Designing a nanobody against Maribellus sediminis chorismate mutase

The target was chorismate mutase from Maribellus sediminis: MMNLKNPNQCNSLEELRVEIDKIDHQIIRLFAERLKYVEAVVGFKNDEEGVIAAERKDFVIRQRGEWAQESGLDPITIKQMYTVLINRNIQHELELLNNKIKQTGTESK

The starting nanobody, numbered sequentially rather than by an antibody scheme, was: QVQLQESGGGLVQAGGSLRLSCAASGSIAGVTLRTWYRQAPGKQREWVATMASNGFRVYASSVEGRFTLSRDNAKNTVYLQMNSLKPEDTAVYYCNLKQKGVRYWGQGTQVTVSS

The two are predicted to dock like this:
Amino acid sequence: MMNLKNPNQCNSLEELRVEIDKIDHQIIRLFAERLKYVEAVVGFKNDEEGVIAAERKDFVIRQRGEWAQESGLDPITIKQMYTVLINRNIQHELELLNNKIKQTGTESK
Amino acid sequence: QVQLQESGGGLVQAGGSLRLSCAASGSIAGVTLRTWYRQAPGKQREWVATMASNGFRVYASSVEGRFTLSRDNAKNTVYLQMNSLKPEDTAVYYCNLKQKGVRYWGQGTQVTVSS
């Protein structure tokens, strides 16, 4: 749990900004942790189609909008944030997948 | 079913541009992805860029901002516009596509960027 001063106990703009900075630092640390799992998912993907996963991407973005609504956040904002994040994750996953595509089977070269 | 032909490679000075073409002949029904890879001599093949059938385009970080995918559906052709070329971009560039779970490769086109 973060050690935060309640908003109604902050006596200045500077005090509020300190608390917001603490929160944003934790959010960034959680995104970094999330990235470890995104990287691990590549181990279960066989090709670019699996990484791009257009239907799964759409589902996740919609669900994050629903979670935003439930938490009193703007769903449009949260969905846009996750769209950017997931598109960058797809790029990263495709770069990682490249090191695995040398596999054989029905594919040529 | 599907045959691919790459073209547009050649020799270019650093900082120059080339446009590669990947033309598909035959039936393209069920094509989900078109992807560019490259391979320099003695090196592992590197993913460069992918275009999904819905128009989503994604680029390797090493080429993002310099390379652009586009397509001409009437010609069944995907283009890779390569700008601000560097010697590190020297490789044989391969186009492939995936149709109904099967991957098809072209023969490749050589790109050489001199310093």
């Amino acid at each position: 749990m973060m050690n935060l001063k309640n908003p109604n106990q902050c006596n200045s703009l500077e005090e509020l900004r300190v608390e917001i900075d603490k929160i944003d630092h934790q959010i960034i640390r959680l995104f970094a942790e999330r990235l470890k799992y995104v990287e691990a998912v590549v181990g279960f993907k066989n090709d670019e189609e699996g990484v791009i996963a257009a239907e799964r991407k759409d589902f996740v973005i919609r669900q994050r909008g629903e979670w935003a609504q439930e938490s009193g956040l703007d769903p449009i904002t949260i969905k846009q944030m996750y769209t950017v994040l997931i598109n960058r994750n797809i790029q990263h996953e495709l770069e990682l997948l490249n090191n695995k595509i040398k596999q054989t089977g029905t594919e040529s070269k | 079913q599907v045959q691919l032909q790459e073209s547009g490679g050649g020799l270019v000075q650093a900082g120059g541009s080339l446009r590669l073409s990947c033309a598909a002949s035959g039936s393209i029904a069920g094509v989900t992805l078109r992807t560019w890879y490259r391979q320099a001599p003695g090196k592992q093949r590197e993913w460069v860029a992918t275009m999904a059938s819905n128009g989503f385009r994604v680029y390797a970080s090493s080429v993002e901002g310099r390379f652009t995918l586009s397509r001409d559906n009437a010609k069944n052709t995907v283009y890779l516009q390569m700008n601000s070329l560097k010697p590190e971009d020297t490789a044989v560039y391969y186009c492939n596509l995936k149709q109904k779970g099967v991957r098809y490769w072209g023969q490749g086109t050589q790109v050489t960027v001199s310093s």

Every structure and binding outcome here came from computation, and none was measured.

The first mutant combined Thr50Lys in CDR2 with Arg103Lys in CDR3 and was predicted to be a poorer binder than its parent, the starting design. Binder Thr50 had rested against target Ile52, and binder Arg103 had formed a salt bridge with target Glu48. The mutant could not be placed reliably on the target, so its contacts were unknown. Neither swap was kept.

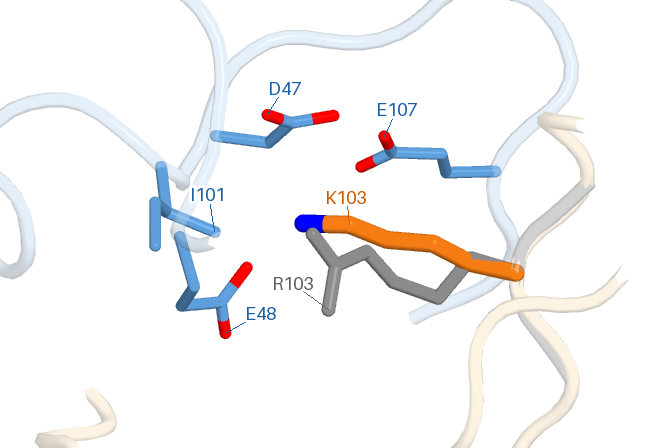
Arg103Lys overlaid on the parent's pose, with the old side chain gray, the new one orange, and target Asp47, Glu48 and Ile101 blue. In every panel, a dashed line is a polar contact in that particular model; the description keeps to bonds found in a majority of the models.

Following Arg103Lys alone, predicted binding was reduced, and no dependable pose emerged. Lysine preserved the positive charge, which suggested that target Glu48 also needed the reach or the forked hydrogen-bonding group of arginine. The parent stayed.

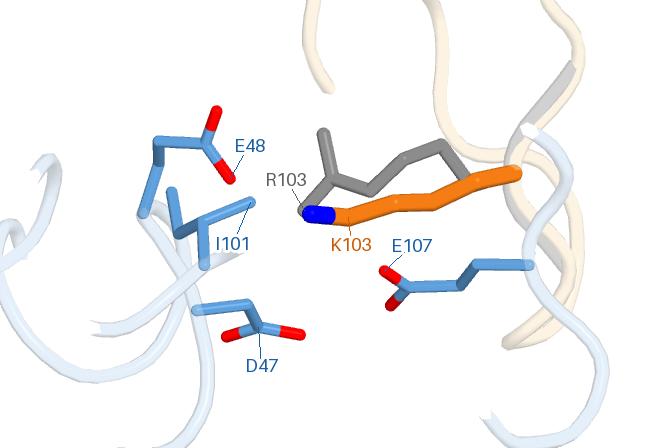
Arg103Lys overlaid on the parent's pose, near target Asp47, Glu48 and Ile101.

The computed verdict on Phe56Ile, in CDR2, was reduced binding. The phenylalanine ring had lain against target Ile52, Asn87 and Ile90. A smaller, branched hydrophobe was apparently no substitute, although the pose was too uncertain to show why. The swap was dropped.

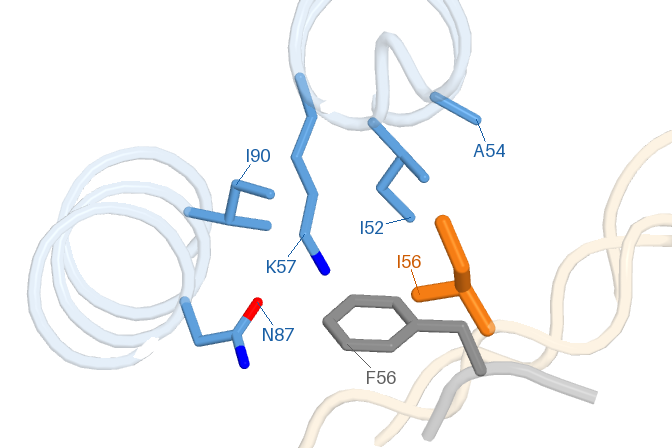
Phe56Ile beside target Ile52, Asn87 and Ile90.

Under Thr50Ala with Arg103Lys, the modelled interface became weaker, and the pair was discarded. The mutant altered the side chains that had met target Ile52 and Glu48, and gave no trustworthy pose. Since Arg103Lys had been unfavorable alone, the effect of alanine remained unknown.

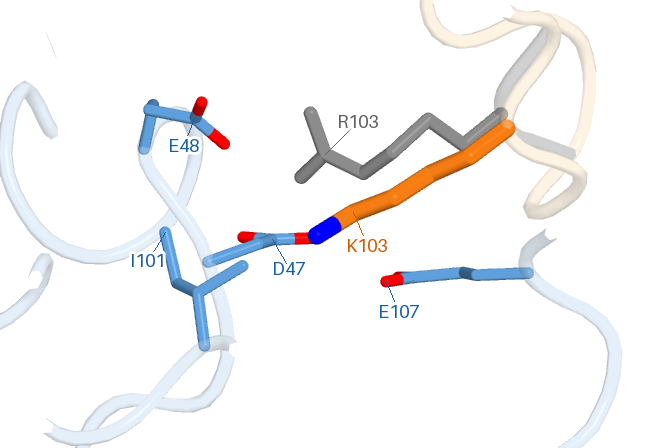
Arg103Lys overlaid on the parent's pose, beside target Asp47, Glu48 and Ile101.

The Phe56Gln mutant was a far stronger predicted binder than the parent and took its place. Of the ring's partners, glutamine kept only target Ile52, and the nanobody shifted. Binder Thr35 gained a hydrogen bond to target Glu48, while binder Tyr37 and Arg45 made new contacts with target Asn98. Binder Thr32, Gln44 and Val58 let go of target Glu49, Lys102 and Gln91, respectively. A flexible polar side chain may have let the rest of the binding face settle better than a hydrophobic one did.

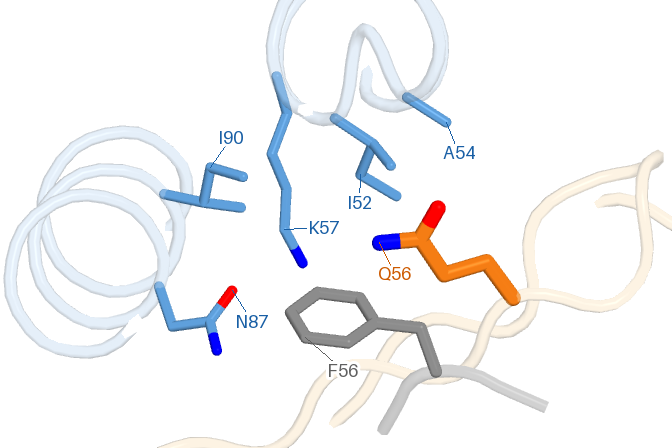
Phe56Gln beside target Ile52, Asn87 and Ile90.

Applied to this parent, Ala52Ile in CDR2 was predicted to benefit binding, and it was carried forward. Alanine had only grazed target Glu49 and Ile52, whereas isoleucine packed against both, probably filling space that a methyl group could not. In the binder's framework, Arg45 and Tyr94 gained contacts with target Gln103, and Trp105 gained a hydrogen bond to the backbone of target Lys102. The bond from binder Thr35 to target Glu48 was lost.

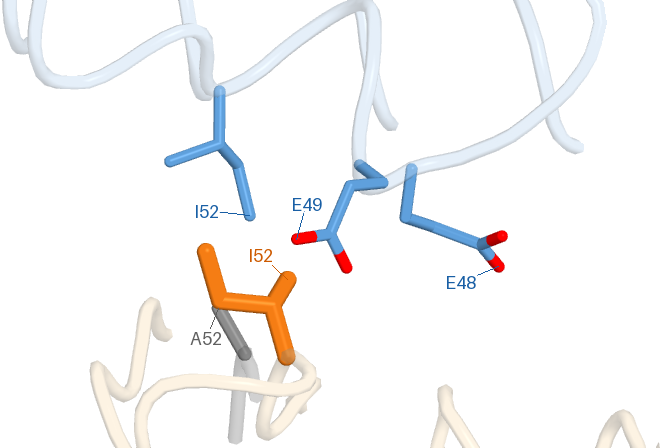
Binder Ala52Ile beside target Glu48, Glu49 and Ile52.

Arg103Phe was predicted to leave the nanobody a far poorer binder and was rejected. Arginine had both paired with target Glu48 and leaned on target Ile101. An aromatic ring might have suited the isoleucine, but it offered the carboxylate no countercharge. No reliable pose was available to confirm this reading.

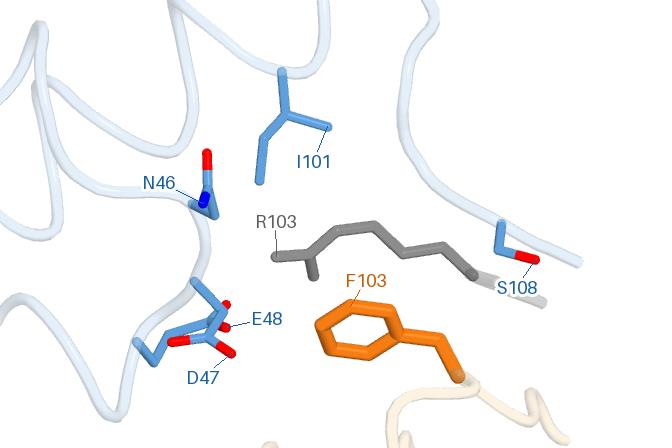
Arg103Phe near target Asp47, Glu48 and Ile101.

Following Thr50Trp with Arg103Gln, predicted binding fell sharply, and the parent stood. Both original side chains had touched target Glu48, and the mutant's placement was uncertain. Glutamine could not form a salt bridge, and tryptophan may have crowded the site, but the two effects could not be separated.

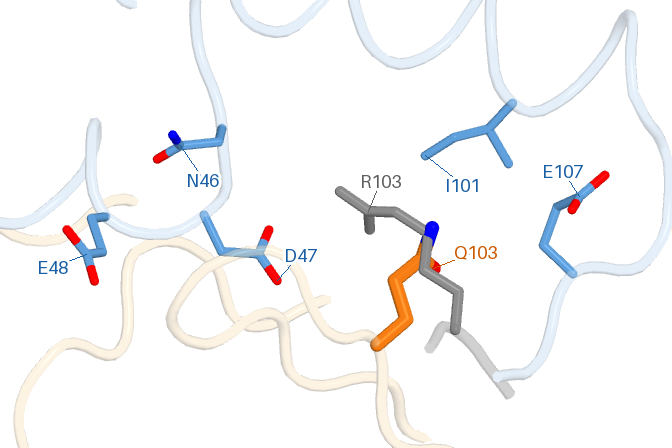
Arg103Gln near target Asp47, Glu48 and Ile101.

The computed verdict on Thr35Tyr, in CDR1, was greatly reduced binding, so threonine stayed. In the parent it had only brushed target Glu48. The mutant had no convincing pose, but a plausible inference was that a light contact had not meant room for a large ring.

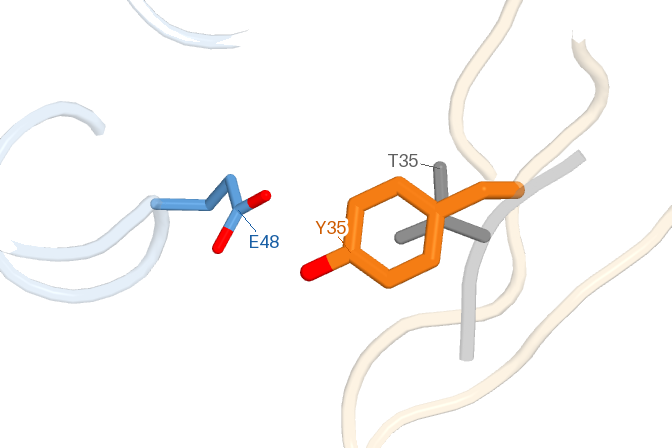
Thr35Tyr beside target Glu48.

Under Leu33Ile in CDR1 and Val58Gly in CDR2, the modelled interface became much weaker, and the pair was dropped. Isoleucine retained leucine's contacts with target Asp47, Glu48 and Glu49. Glycine, however, gave up most of valine's packing against target Ile52 and Leu94, and hydrogen bonds from binder Arg45 to target Gln103 and from binder Glu64 to target Gln91 disappeared. Uncovering the hydrophobic patch seemed the likelier cause, although neither swap was tested alone.

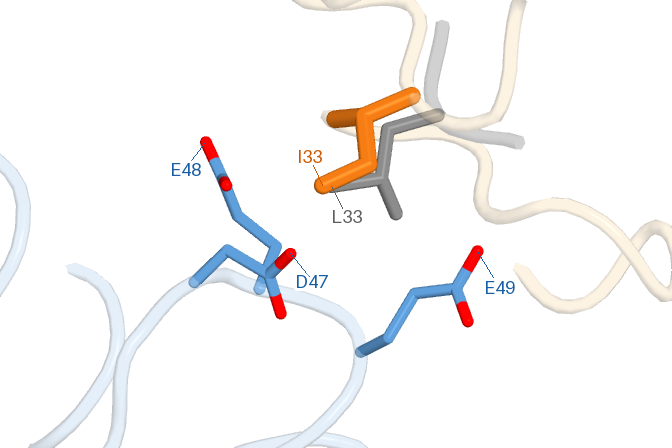
Leu33Ile beside target Asp47, Glu48 and Glu49.

The Ile52Val mutant was predicted to bind about as well as the parent. Valine touched target Glu49 and Ile52 just as isoleucine had, suggesting that a branched hydrophobe one carbon smaller was enough. With no clear gain, the binder kept isoleucine.

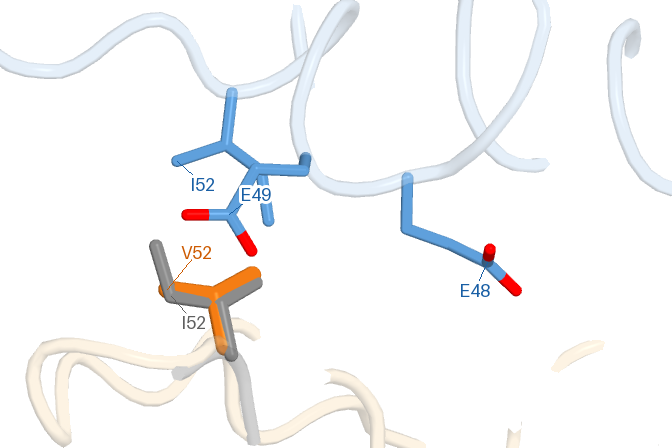
Binder Ile52Val beside target Glu48, Glu49 and Ile52.

Applied together, Thr50His and Arg103His were predicted to be highly detrimental and were not kept. Binder His50 reached target Ile52 and Leu94 as well as Glu48, but binder His103 made no lasting contact. The nanobody moved, bringing its Thr32 onto target Glu49 while its Tyr37 lost target Glu48 and Asn98. The added packing apparently could not make up for the lost salt bridge and hydrogen bond to Glu48.

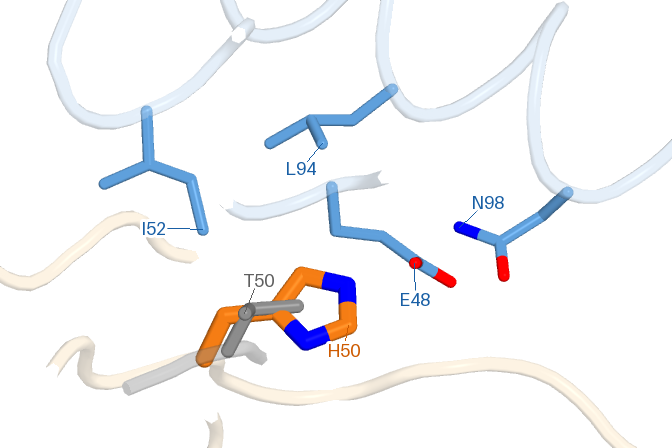
Thr50His among target Glu48, Ile52, Leu94 and Asn98.

Ala29Glu in CDR1, paired with Gln56Trp, was predicted to make a poorer binder, and the parent remained. Binder position 29 had no stable contact before or after. Glutamine had lightly touched target Ile52 and Ala54, whereas tryptophan settled on Ala54 alone, and binder Trp105 lost its packing against target Lys102. This fitted a preference for a polar residue at position 56, though the added negative charge could also have mattered.

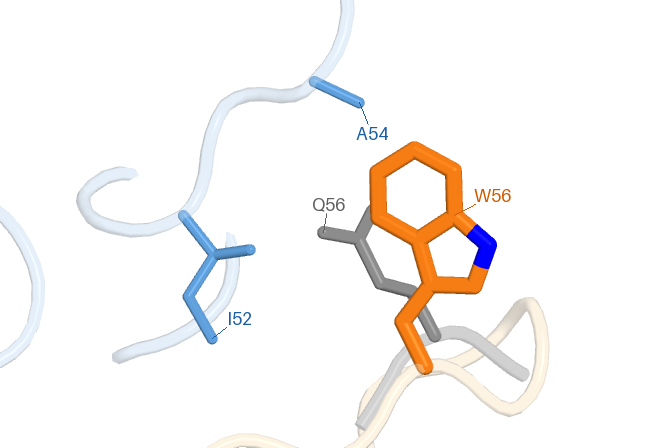
Gln56Trp beside target Ile52 and Ala54.

Following Ser53Asn in CDR2, predicted binding was reduced, so serine was retained. It had hydrogen-bonded to target Glu49 through both backbone and side chain, while asparagine hardly reached that residue. Binder Ile52 also lost Glu49, and binder Trp105 lost its packing on target Lys102, although binder Thr35 regained target Glu48. The short hydroxyl side chain probably held the loop at a suitable distance.

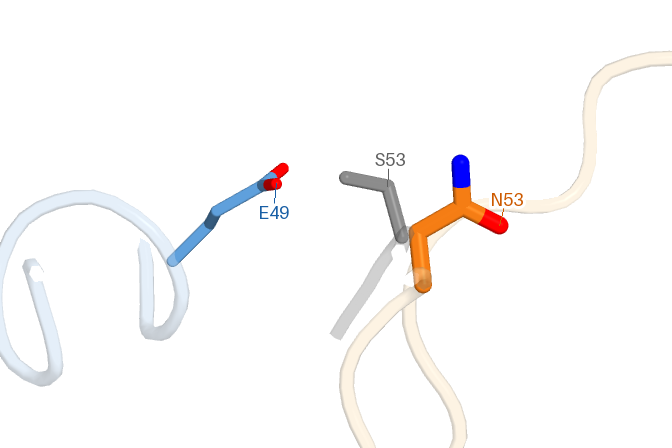
Ser53Asn beside target Glu49.

The computed verdict on Tyr59Leu in CDR2 with Arg103Val was much weaker binding, and both were discarded. Binder Tyr59 had bonded to target Gln91 through its backbone, which leucine could in principle also do. Valine could not replace the salt bridge to target Glu48, making it the likelier culprit, but the pose was unresolved.

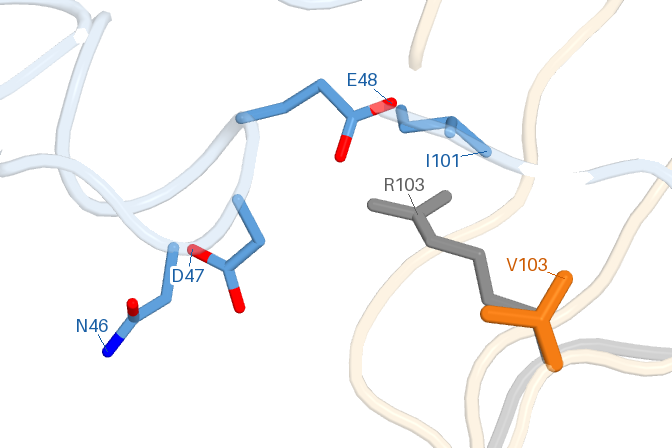
Arg103Val overlaid on the parent's pose, near target Asp47, Glu48 and Ile101.

Under Leu33Ile with the CDR2 swap Arg57Ile, the modelled interface became stronger, and this mutant became the parent. Binder Ile33 kept target Asp47 and Glu48 but released Glu49, while position 57 had no persistent contact in either form. Elsewhere, binder Thr35 gained a hydrogen bond to target Glu48, binder Ile52 packed against that same glutamate, and binder Thr50 reached target Ile52. The face seemed to fit more closely, but neither swap could be credited alone.

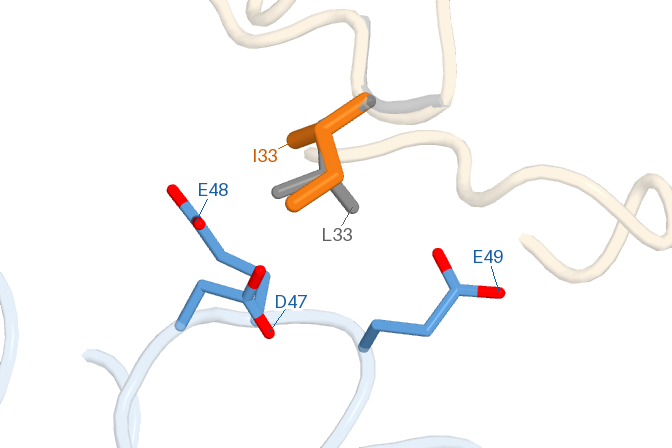
Leu33Ile beside target Asp47, Glu48 and Glu49.

The mutant carrying Asn54Lys in CDR2 and Arg103Pro was a far weaker predicted binder and was set aside. Neither residue at binder position 54 engaged the target, and proline lost arginine's hold on target Glu48 and Ile101. In the shifted pose, binder Lys98 paired with Glu48, but binder Thr35 and Arg45 lost hydrogen bonds. A substitute salt bridge apparently did not restore the network.

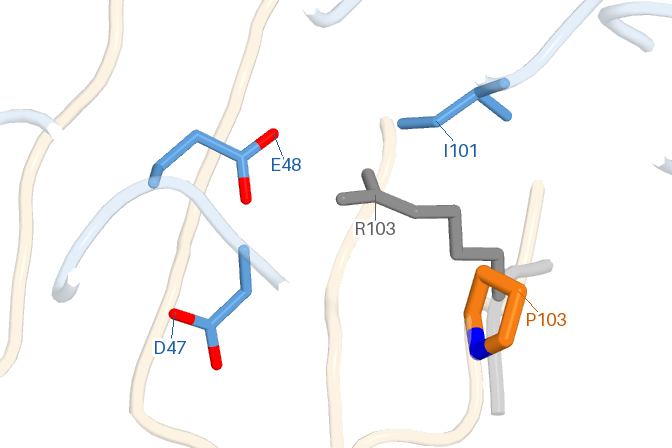
Arg103Pro near target Asp47, Glu48 and Ile101.

Applied to the newer parent, Ile52Val was predicted to be roughly neutral. Valine preserved the contacts with target Glu48, Glu49 and Ile52, though binder Thr50 slipped off target Ile52. Either branched side chain again seemed adequate, and isoleucine stayed.

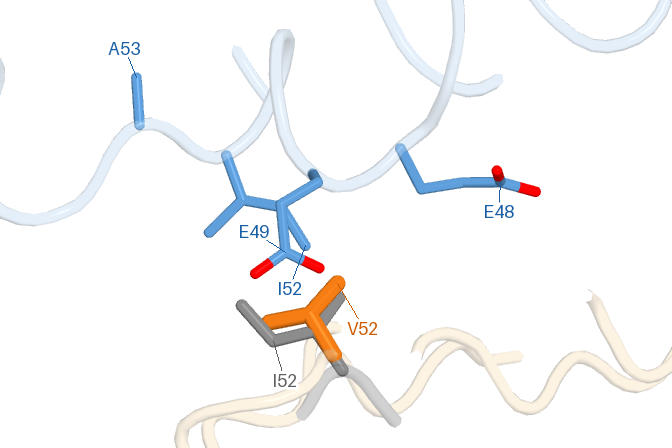
Binder Ile52Val beside target Glu48, Glu49, Ile52 and Ala53.

Lys98Arg with Arg103Gln, both in CDR3, was predicted to leave a far poorer binder and was rejected. Binder Lys98 and Arg103 had formed salt bridges with target Asp47 and Glu48, respectively. The mutant had no credible pose, and arginine at position 98 apparently did not compensate for its removal from 103.

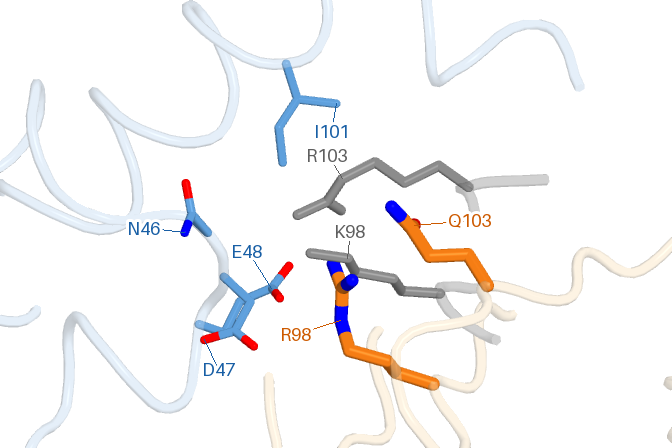
Lys98Arg and Arg103Gln near target Asn46, Asp47, Glu48 and Ile101.

The best design carried Leu33Ile, Ala52Ile, Phe56Gln and Arg57Ile, had a confidently modelled interface, and was predicted to bind far better than the start: QVQLQESGGGLVQAGGSLRLSCAASGSIAGVTIRTWYRQAPGKQREWVATMISNGQIVYASSVEGRFTLSRDNAKNTVYLQMNSLKPEDTAVYYCNLKQKGVRYWGQGTQVTVSS

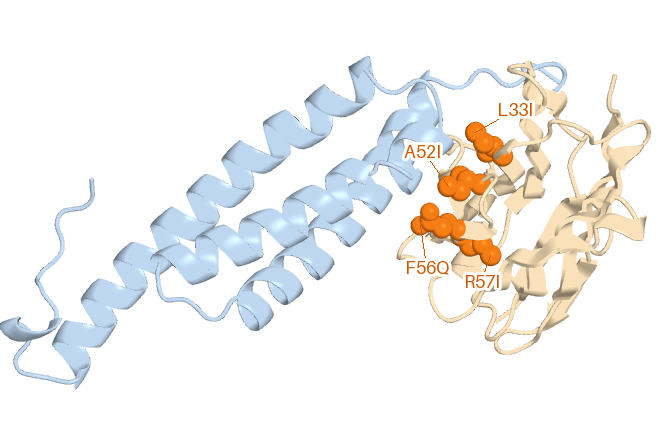
The final complex, with the target pale blue, the binder pale orange, and side chains that differ from the start as orange spheres.

The predictions favored a binder that satisfied the target's acidic stretch. Binder Lys98 paired with target Asp47, binder Arg103, Thr35 and Tyr37 surrounded target Glu48, and binder Ser53 bonded to target Glu49. They also favored isoleucine or valine at binder position 52, Val58 over target Ile52 and Leu94, and polar glutamine at 56, with Ile33 and Ile57 supported only as a pair. The binder's framework residues Arg45, Trp47 and Trp105 covered the target between Gln91 and Gln103, though they were never varied. Above all, the predictions argued against replacing Arg103, since every mutant lacking it fared worse. They also disfavored tyrosine at 35 and asparagine at 53 and, less certainly because those swaps came in pairs, bulky residues at 50 and glycine at 58.